Editing a nanobody against a cyanobacterial HicB family protein

The target is a HicB family protein from Cyanophyceae, and the sequence used here may be just one domain of it. The nanobody sits on a site made of strands, a helix and neighbouring loops.

Target sequence: MKLSIELDTEEDGRFIAAVPEIPGVLVYGFTQQEAIAKAQALALRVLAEQVEHGEATQQLLTLFRLPPELATESIASTST

Starting nanobody: EVQLVESGGGLVQAGGSLRLSCVASGIISSDNAMAWYRQPPGNERDWVATIIGKRTRYADSVKGRFTVSRDNAKNTLYLQMNSLEPEDTATYYCWDQKHLIWGQGTLVTVSS

Here is the predicted structure of the unmutated complex.
């Protein structure tokens, strides 16, 4: 799983960062690095919410290796 | 403590227009993004539009037809939907980036 950062500038000189794979992520920063870091942090918080609510994509879930005893059994996802 | 309440959904014929509202119970800032998402029946939630400051972004499927705006004095986010198509049928959700909260959703049904 790979997330992208798009960076742009506002008319007032602030930087704005976006994560296209998570389109709601759009943040300001006073520097490029601040905007990037805020976008990265927000993207991770959005993904965490998806995991907590059983809405995470398979790509996200495969960042983790399950215990072997669970990898051969189906673990039913509970929709909320 | 911030709550979001969407309204303005309903049944509309293709080609019609509808304006959705999202009222926030707390103060919202133009320095933090707010967004509209929609969930078509039986499908995942899709991003529709985002506003931060004066900057707006739109999904390709709605670009040119939908306009997001915000009235900070009224703590209200709007989505003006024009030239509606049956594919726009969905529950529309307001999202506040700062607090990572969703509204309850408002159903929009577009009939042919």
């Amino acid at each position: 799983m790979k997330l992208s950062i798009e960076l742009d500038t506002e008319e007032d000189g602030r930087f704005i960062a976006a994560v296209p794979e998570i389109p709601g992520v759009l943040v300001y920063g006073f520097t490029q690095q601040e905007a990037i870091a805020k976008a990265q942090a927000l993207a991770l918080r959005v993904l965490a919410e998806q995991v907590e609510h059983g809405e995470a994509t398979q790509q996200l879930l495969t960042l983790f290796r399950l215990p072997p005893e669970l990898a051969t059994e189906s673990i039913a996802s509970t929709s909320t | 403590e911030v709550q979001l309440v969407e309204s303005g959904g309903g049944l509309v014929q293709a080609g019609g227009s509808l304006r959705l509202s999202c009222v926030a119970s707390g103060i919202i800032s133009s320095d933090n993004a707010m967004a509209w998402y929609r969930q078509p029946p039986g499908n995942e939630r899709d991003w529709v539009a985002t506003i931060i400051g004066k900057r707006t972004r739109y999904a390709d499927s709605v670009k040119g037809r939908f306009t997001v705006s915000r009235d900070n004095a009224k703590n209200t986010l709007y989505l003006q939907m024009n030239s509606l198509e049956p594919e726009d049928t969905a529950t529309y959700y307001c999202w506040d980036q700062k607090h990572l909260i969703w509204g309850q959703g408002t159903l929009v049904t577009v009939s042919s």

The target's strands offer a hydrophobic patch of I16, L26 and Y28, bordered by charged E6, D8, E10 and R14. Loop residues P23 and G24 lie nearby, along with a helix carrying L42, R45, V46 and E49.

In the starting design, the binder's CDR2 lays T50, I52 and R57 against target L26, while binder R55 forms salt bridges with target D8 and E10. CDR1 pairs its D31 with target R14, and CDR3 reaches the target helix with W95, Q97 and L100.

All structures and outcomes here are computed, not measured, with each ranking reflecting how a predictive model rates the interface. Each variant is made from and compared with the best design so far, called the parent. Edits always name binder residues.

Variant 1. Q97W, in CDR3, ranks lower than the starting design. The glutamine hydrogen bonds to the backbone of target L26 and rests against target L42. With tryptophan, the nanobody cannot be placed reliably, so its new contacts are unknown. A bulky ring plausibly fits poorly where a slim amide meets the target's backbone. The edit is dropped.

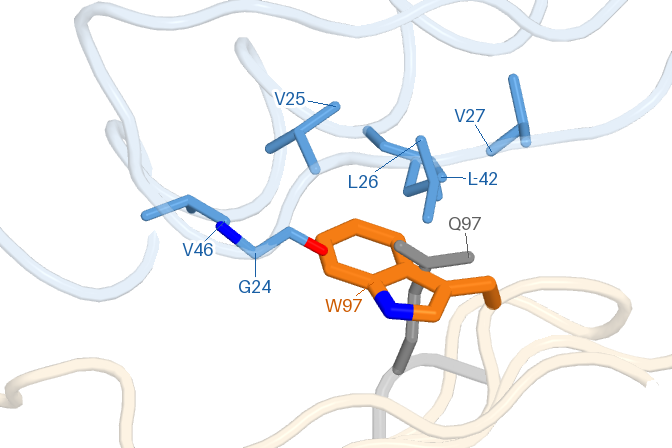
Q97W near target G24, L26 and L42, with the old side chain in gray, the new one in orange and target residues in blue. Dashes in these pictures mark polar contacts in a single prediction; the text follows the consensus of the predictions, so the two can differ.

Variant 2. A33F in CDR1 and R57F in CDR2 together lower the ranking. In the parent, binder A33 only grazes target L26, while binder R57 lies against it and forms a salt bridge with target E6. Phenylalanine cannot keep that charge pair, but the predicted complex is too uncertain to show which edit matters. Neither is kept.

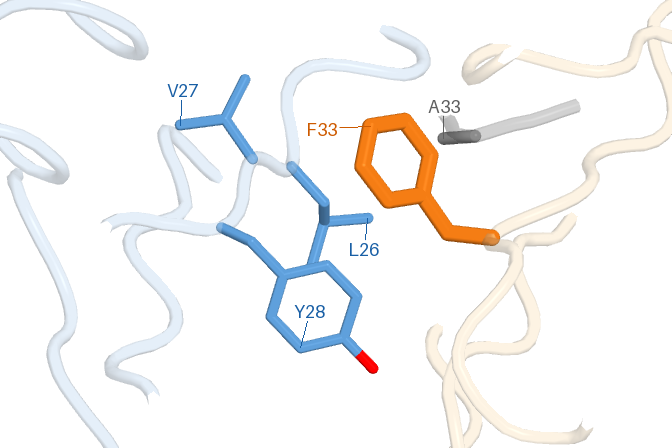
A33F beside target L26, V27 and Y28.

Variant 3. With I52L in CDR2 and W95L in CDR3, the ranking is about level. Binder L52 keeps the isoleucine's contacts with target L26 and Y28 and adds V27, whereas binder L95 gives up the tryptophan's packing against target G24 and V46. Nearby, binder Q97 moves its backbone hydrogen bond from target L26 to G24. Gains and losses may cancel, and the parent stays.

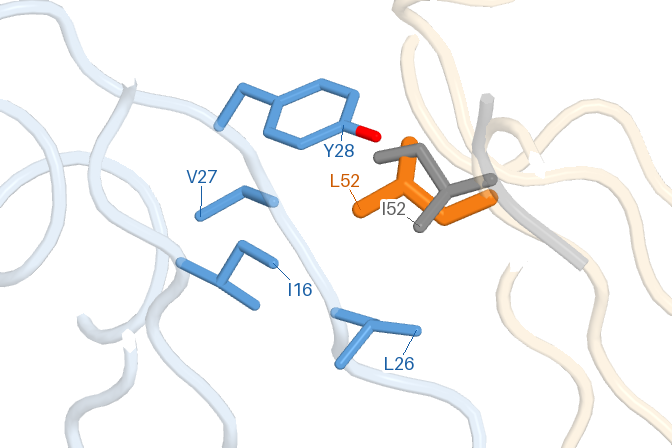
I52L among target I16, L26, V27 and Y28.

Variant 4. T50L and I52L, both in CDR2, rank far higher. Binder T50 lay against target L26, and leucine there also reaches target G24. Binder L52 again adds target V27, and binder Q97 gains a hydrogen bond to the backbone of target G24. The two leucines probably cover this nonpolar surface better than the beta-branched residues they replace, though neither edit is tested alone. Both are carried forward.

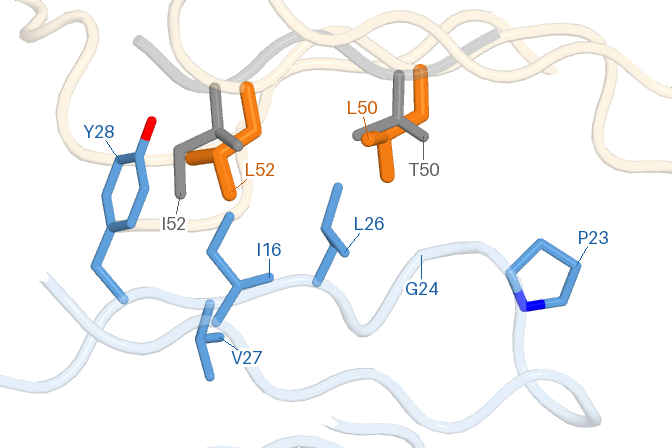
T50L and I52L with target G24, L26, V27 and Y28.

Variant 5. R57Y ranks below the new parent. Tyrosine lies against target L26 just as arginine does, so the ring finds no new partner. Elsewhere, the salt bridge between binder framework R45 and target E55 disappears. That loss, or the removal of a positive charge near target E6, may account for the drop. Arginine stays.

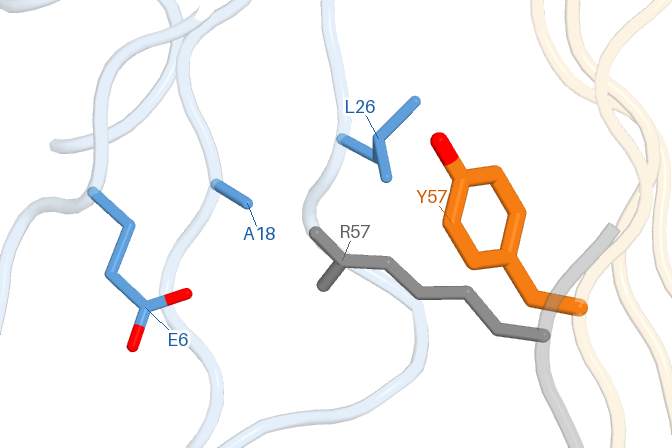
R57Y near target E6, A18 and L26.

Variant 6. Combining L50W, L52Y, R57F and L100M sends the ranking far lower. In the parent, the three CDR2 residues all meet target L26, and binder L100 leans on target R45. No dependable arrangement emerges for the variant. Three aromatic rings may crowd the same stretch of strand, but the edits cannot be judged separately, and all are discarded.

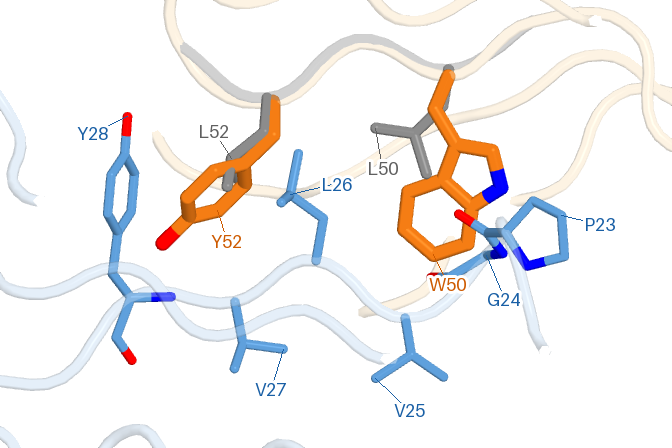
L50W and L52Y near target G24, L26 and Y28, with the variant laid onto the parent's pose.

Variant 7. L50F with G53E, both in CDR2, ranks far lower. Phenylalanine touches target G24 and L26, as leucine did. Where glycine only brushed target Y28, glutamate packs against it and forms a salt bridge with target R14, while binder D31 loses its own bridge to that arginine. The contacts do not explain so large a fall, although the ring may fit less well or the two acids may compete. The parent is retained.

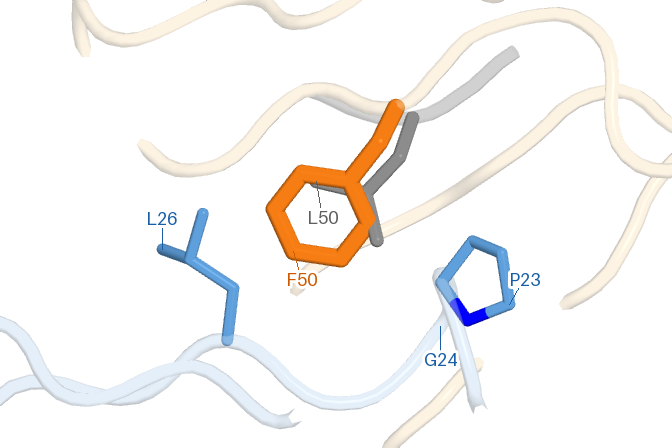
L50F beside target P23, G24 and L26.

Variant 8. The set L50F, L52R, G53A and L100N lands far below the parent. Binder L52 was settled on target L26, V27 and Y28, and binder L100 on target R45. The variant's placement is too uncertain to read contacts from. Putting charged or polar groups where leucines packed is one likely cost, and none of the edits is kept.

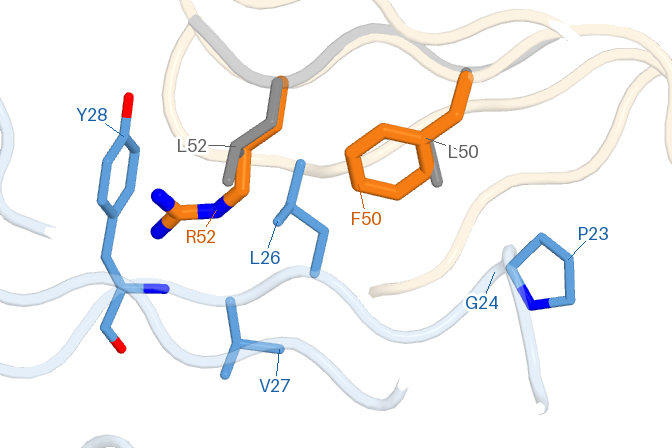
L50F and L52R near target G24, L26 and Y28, with the variant superimposed on the parent's pose.

Variant 9. L100F, in CDR3, ranks higher. Leucine reached only target R45, whereas phenylalanine spreads over target L42, R45, V46 and E49. Residues spaced three or four apart share one face of a helix, and the ring appears broad enough to cover both its aliphatic side chains and the carbon stems of its charged ones. This single edit earns the credit and joins the parent.

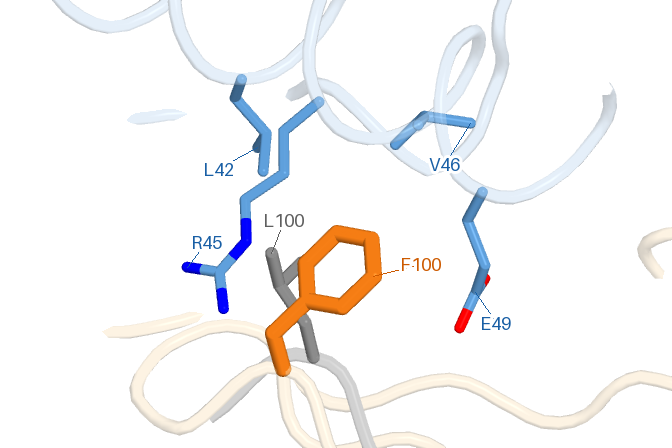
L100F against target L42, R45, V46 and E49.

Variant 10. S30Y, D31I, R55Y and H99W, spread over all three CDRs, rank far lower. Binder I31 cannot keep the salt bridge to target R14. Binder Y55 rests on target E10 and I16 but loses the arginine's bridges to target D8 and E10 and its hydrogen bond to the backbone of target T9. The rings at binder positions 30 and 99 find little to touch. Lost polar pairing is a likely cause, and the parent stands.

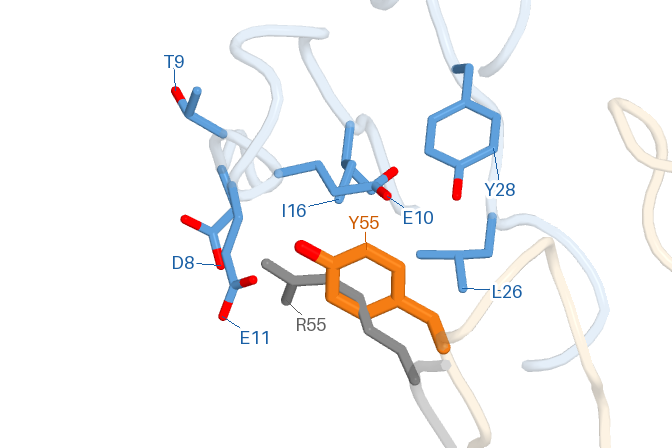
R55Y with target D8, T9, E10 and I16.

Variant 11. The ranking is lower with D31E and F100I. Glutamate keeps the aspartate's charge but not its salt bridge to target R14, a reminder that length matters as well as charge. Isoleucine holds target L42 and R45 but lacks the phenylalanine's reach to target V46 and E49. Either loss could be responsible, and both edits are dropped.

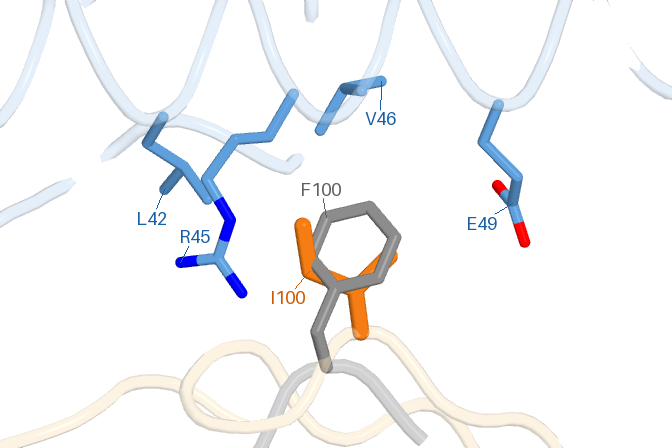
F100I beside target L42, R45, V46 and E49.

Variant 12. L50T, L52I, H99R and F100L together rank far lower. Three of these restore starting residues, giving up their packing against target G24, V27 and much of the helix face. Binder R99 finds no lasting partner. A salt bridge from binder R57 to target E6 returns, but apparently cannot make up for the reduced coverage. The parent is unchanged.

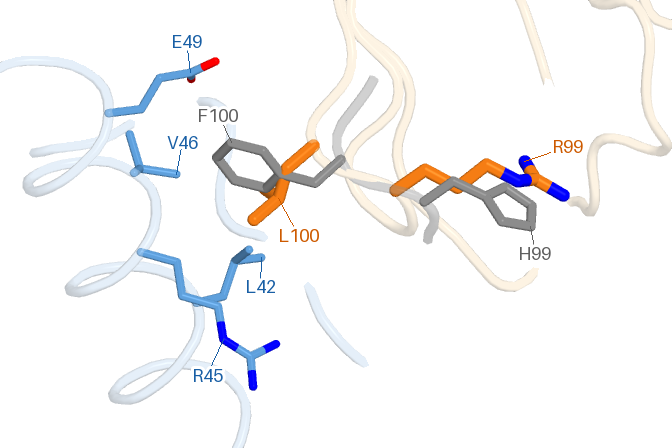
H99R and F100L near target L42, R45, V46 and E49.

Variant 13. A33D, L52I, R55S and R57K give a far lower ranking. The complex is not predicted with any certainty, so only the parent's contacts offer clues. Serine cannot reproduce the salt bridges from binder R55 to target D8 and E10, and binder D33 would bring a charge close to hydrophobic target L26. Both are plausible costs, and the set is discarded.

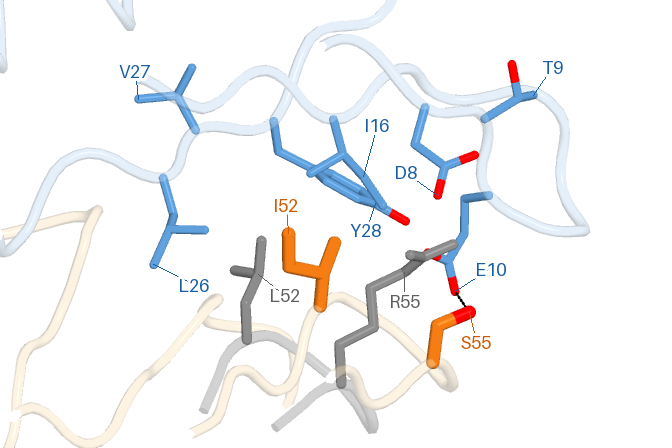
L52I and R55S with target D8, E10, I16, L26 and Y28.

Variant 14. Q97N, which shortens the side chain by one carbon, ranks lower. Asparagine keeps the hydrogen bonds to the backbone of target G24 and L26 and still touches target L42, so local contacts do not explain the result. Farther off, binder D31 loses its salt bridge to target R14, perhaps because the shorter reach shifts the nanobody. Glutamine stays.

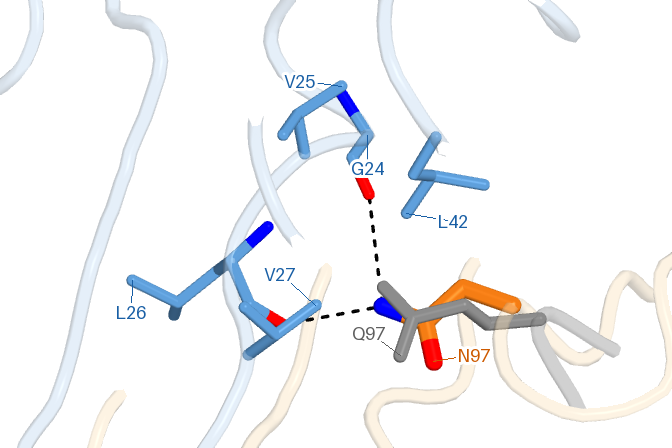
Q97N beside target G24, L26 and L42.

Variant 15. Pairing Q97Y with F100W in CDR3 ranks far lower. Tyrosine lies against target G24 and L42 but makes none of the glutamine's backbone hydrogen bonds. Tryptophan keeps target L42, R45 and V46 yet loses E49, and binder W102 also lets go of that glutamate. The larger rings may be too much for the space between loop and helix. Neither is kept.

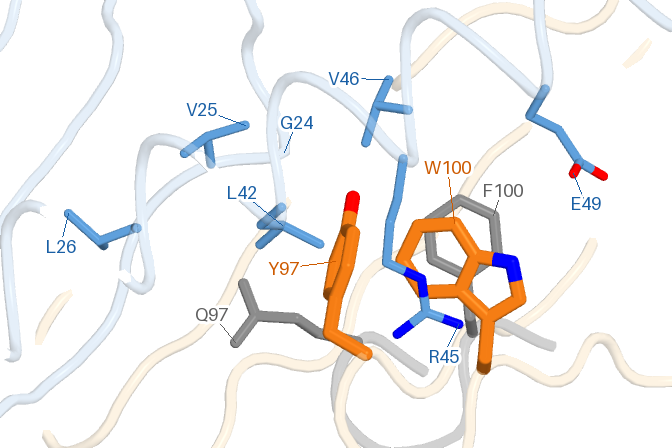
Q97Y and F100W with target G24, L26, L42, R45 and E49.

Variant 16. D31N, R55T, R57G and W95Y fall far below the parent. Binder D31 and R55 supplied the salt bridges to the target's strands, binder R57 made only glancing contacts, and binder W95 rested on target G24. The variant has no trustworthy placement. Losing binder R55 is a reasonable suspect, as in variants 10 and 13, but it is not isolated. The parent remains.

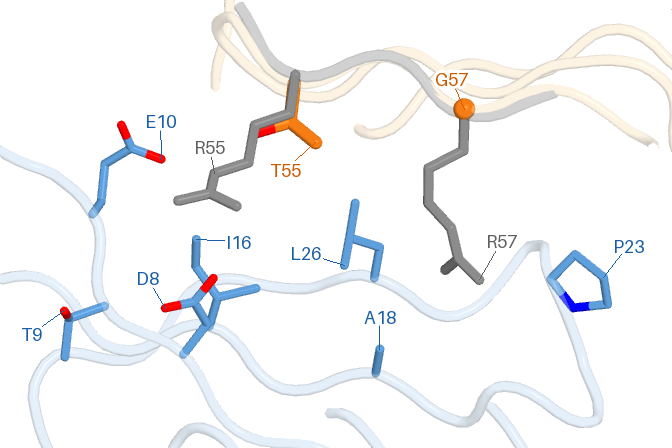
R55T and R57G near target D8, E10, I16 and L26, with the variant laid onto the parent's pose.

Variant 17. N32D, in CDR1, leaves the ranking essentially unchanged. Neither asparagine nor aspartate makes a consistent contact with the target, which probably explains why the added charge matters so little. The edit is not adopted from this variant.

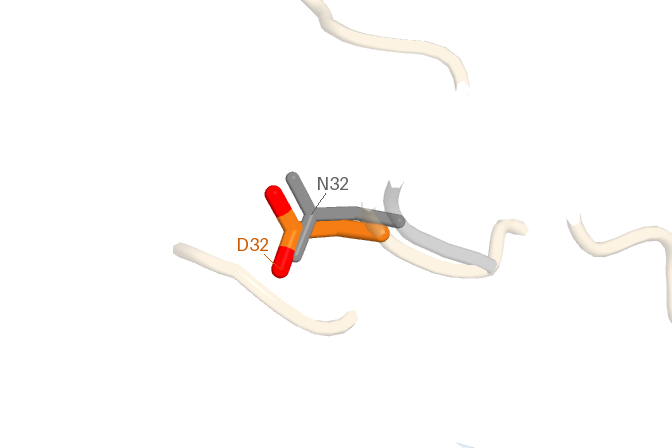
N32D, with no target residue close enough to be drawn.

Variant 18. With G53M, R57F, Q97N and F100Y, the design ranks far lower. The nanobody docks differently: binder Y100 leaves the helix and just skims target G24, and binder N97 touches target L26 without the former backbone hydrogen bonds. Binder M53 now meets target D8, E10 and I16, and binder F57 meets target E6. These new contacts seem a poor exchange for those of CDR3, and the edits are dropped.

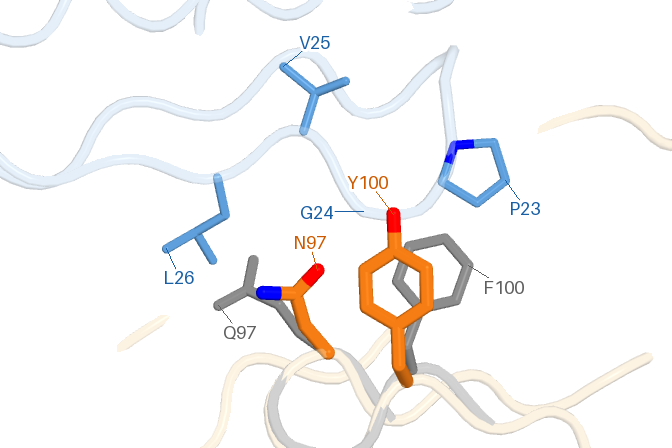
Q97N and F100Y near target P23, G24 and L26, with the parent laid onto the new pose.

Variant 19. D31N, N32D, G53D and H99R together rank higher. Unlike glycine, binder D53 packs against target Y28 and forms a salt bridge with target R14, while binder position 31 trades its bridge to that arginine for a hydrogen bond. Binder D32 and R99 make little or no contact. Engaging target R14 from two loops may outweigh two drawbacks: binder D53 sits near the like-charged target E10, and binder R55 loses its hydrogen bond to target T9. No single edit can be credited, and all four are kept.

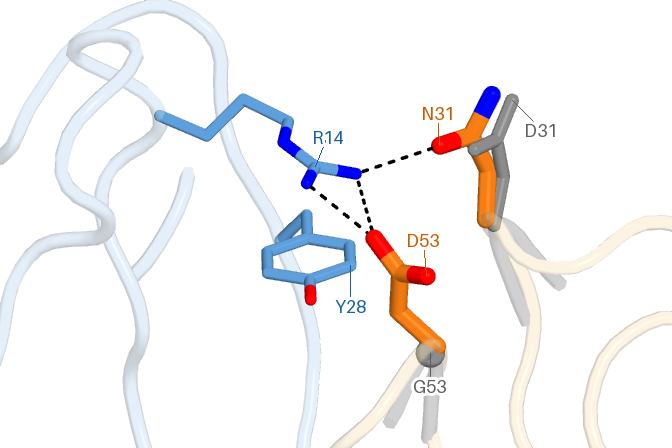
D31N and G53D beside target R14 and Y28.

Variant 19 is the best design overall. It carries D31N, N32D, T50L, I52L, G53D, H99R and L100F, ranks far higher than the start and has a confidently predicted interface.

Final nanobody: EVQLVESGGGLVQAGGSLRLSCVASGIISSNDAMAWYRQPPGNERDWVALILDKRTRYADSVKGRFTVSRDNAKNTLYLQMNSLEPEDTATYYCWDQKRFIWGQGTLVTVSS

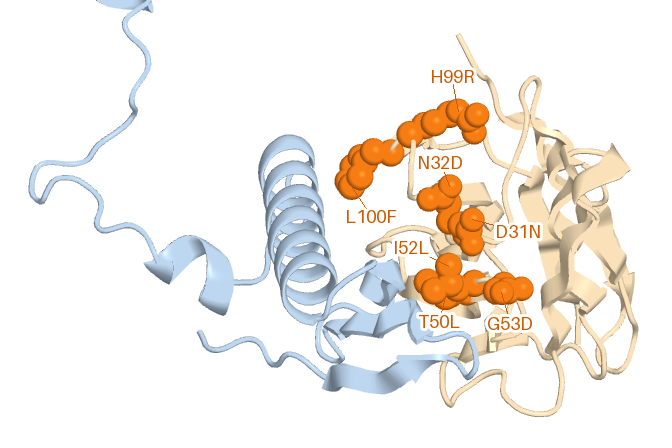
The whole final complex, with the target in pale blue, the binder in pale orange and side chains that differ from the start as orange spheres.

Against this target, the predictions favor a closely fitted hydrophobic centre. Leucines at binder positions 50 and 52 cover target G24 and L26 to Y28. Phenylalanine at binder position 100 spans the helix face, supported by binder W95 and W102. Binder position 97 does best with glutamine, which hydrogen bonds to the backbone of target G24 and L26.

Around that centre, the predictions favor complementary polar groups. Binder R55 pairs with target D8 and E10, binder D53 and N31 share target R14, and binder framework R45 pairs with target E49 and E55.

The clearest things to avoid, since each ranks lower alone, are tryptophan or asparagine at binder position 97 and tyrosine in place of binder R57. The predictions also disfavor aromatic rings at binder position 50, tyrosine or arginine at 52, and replacing binder R55 or F100, though that evidence comes mostly from variants with several edits.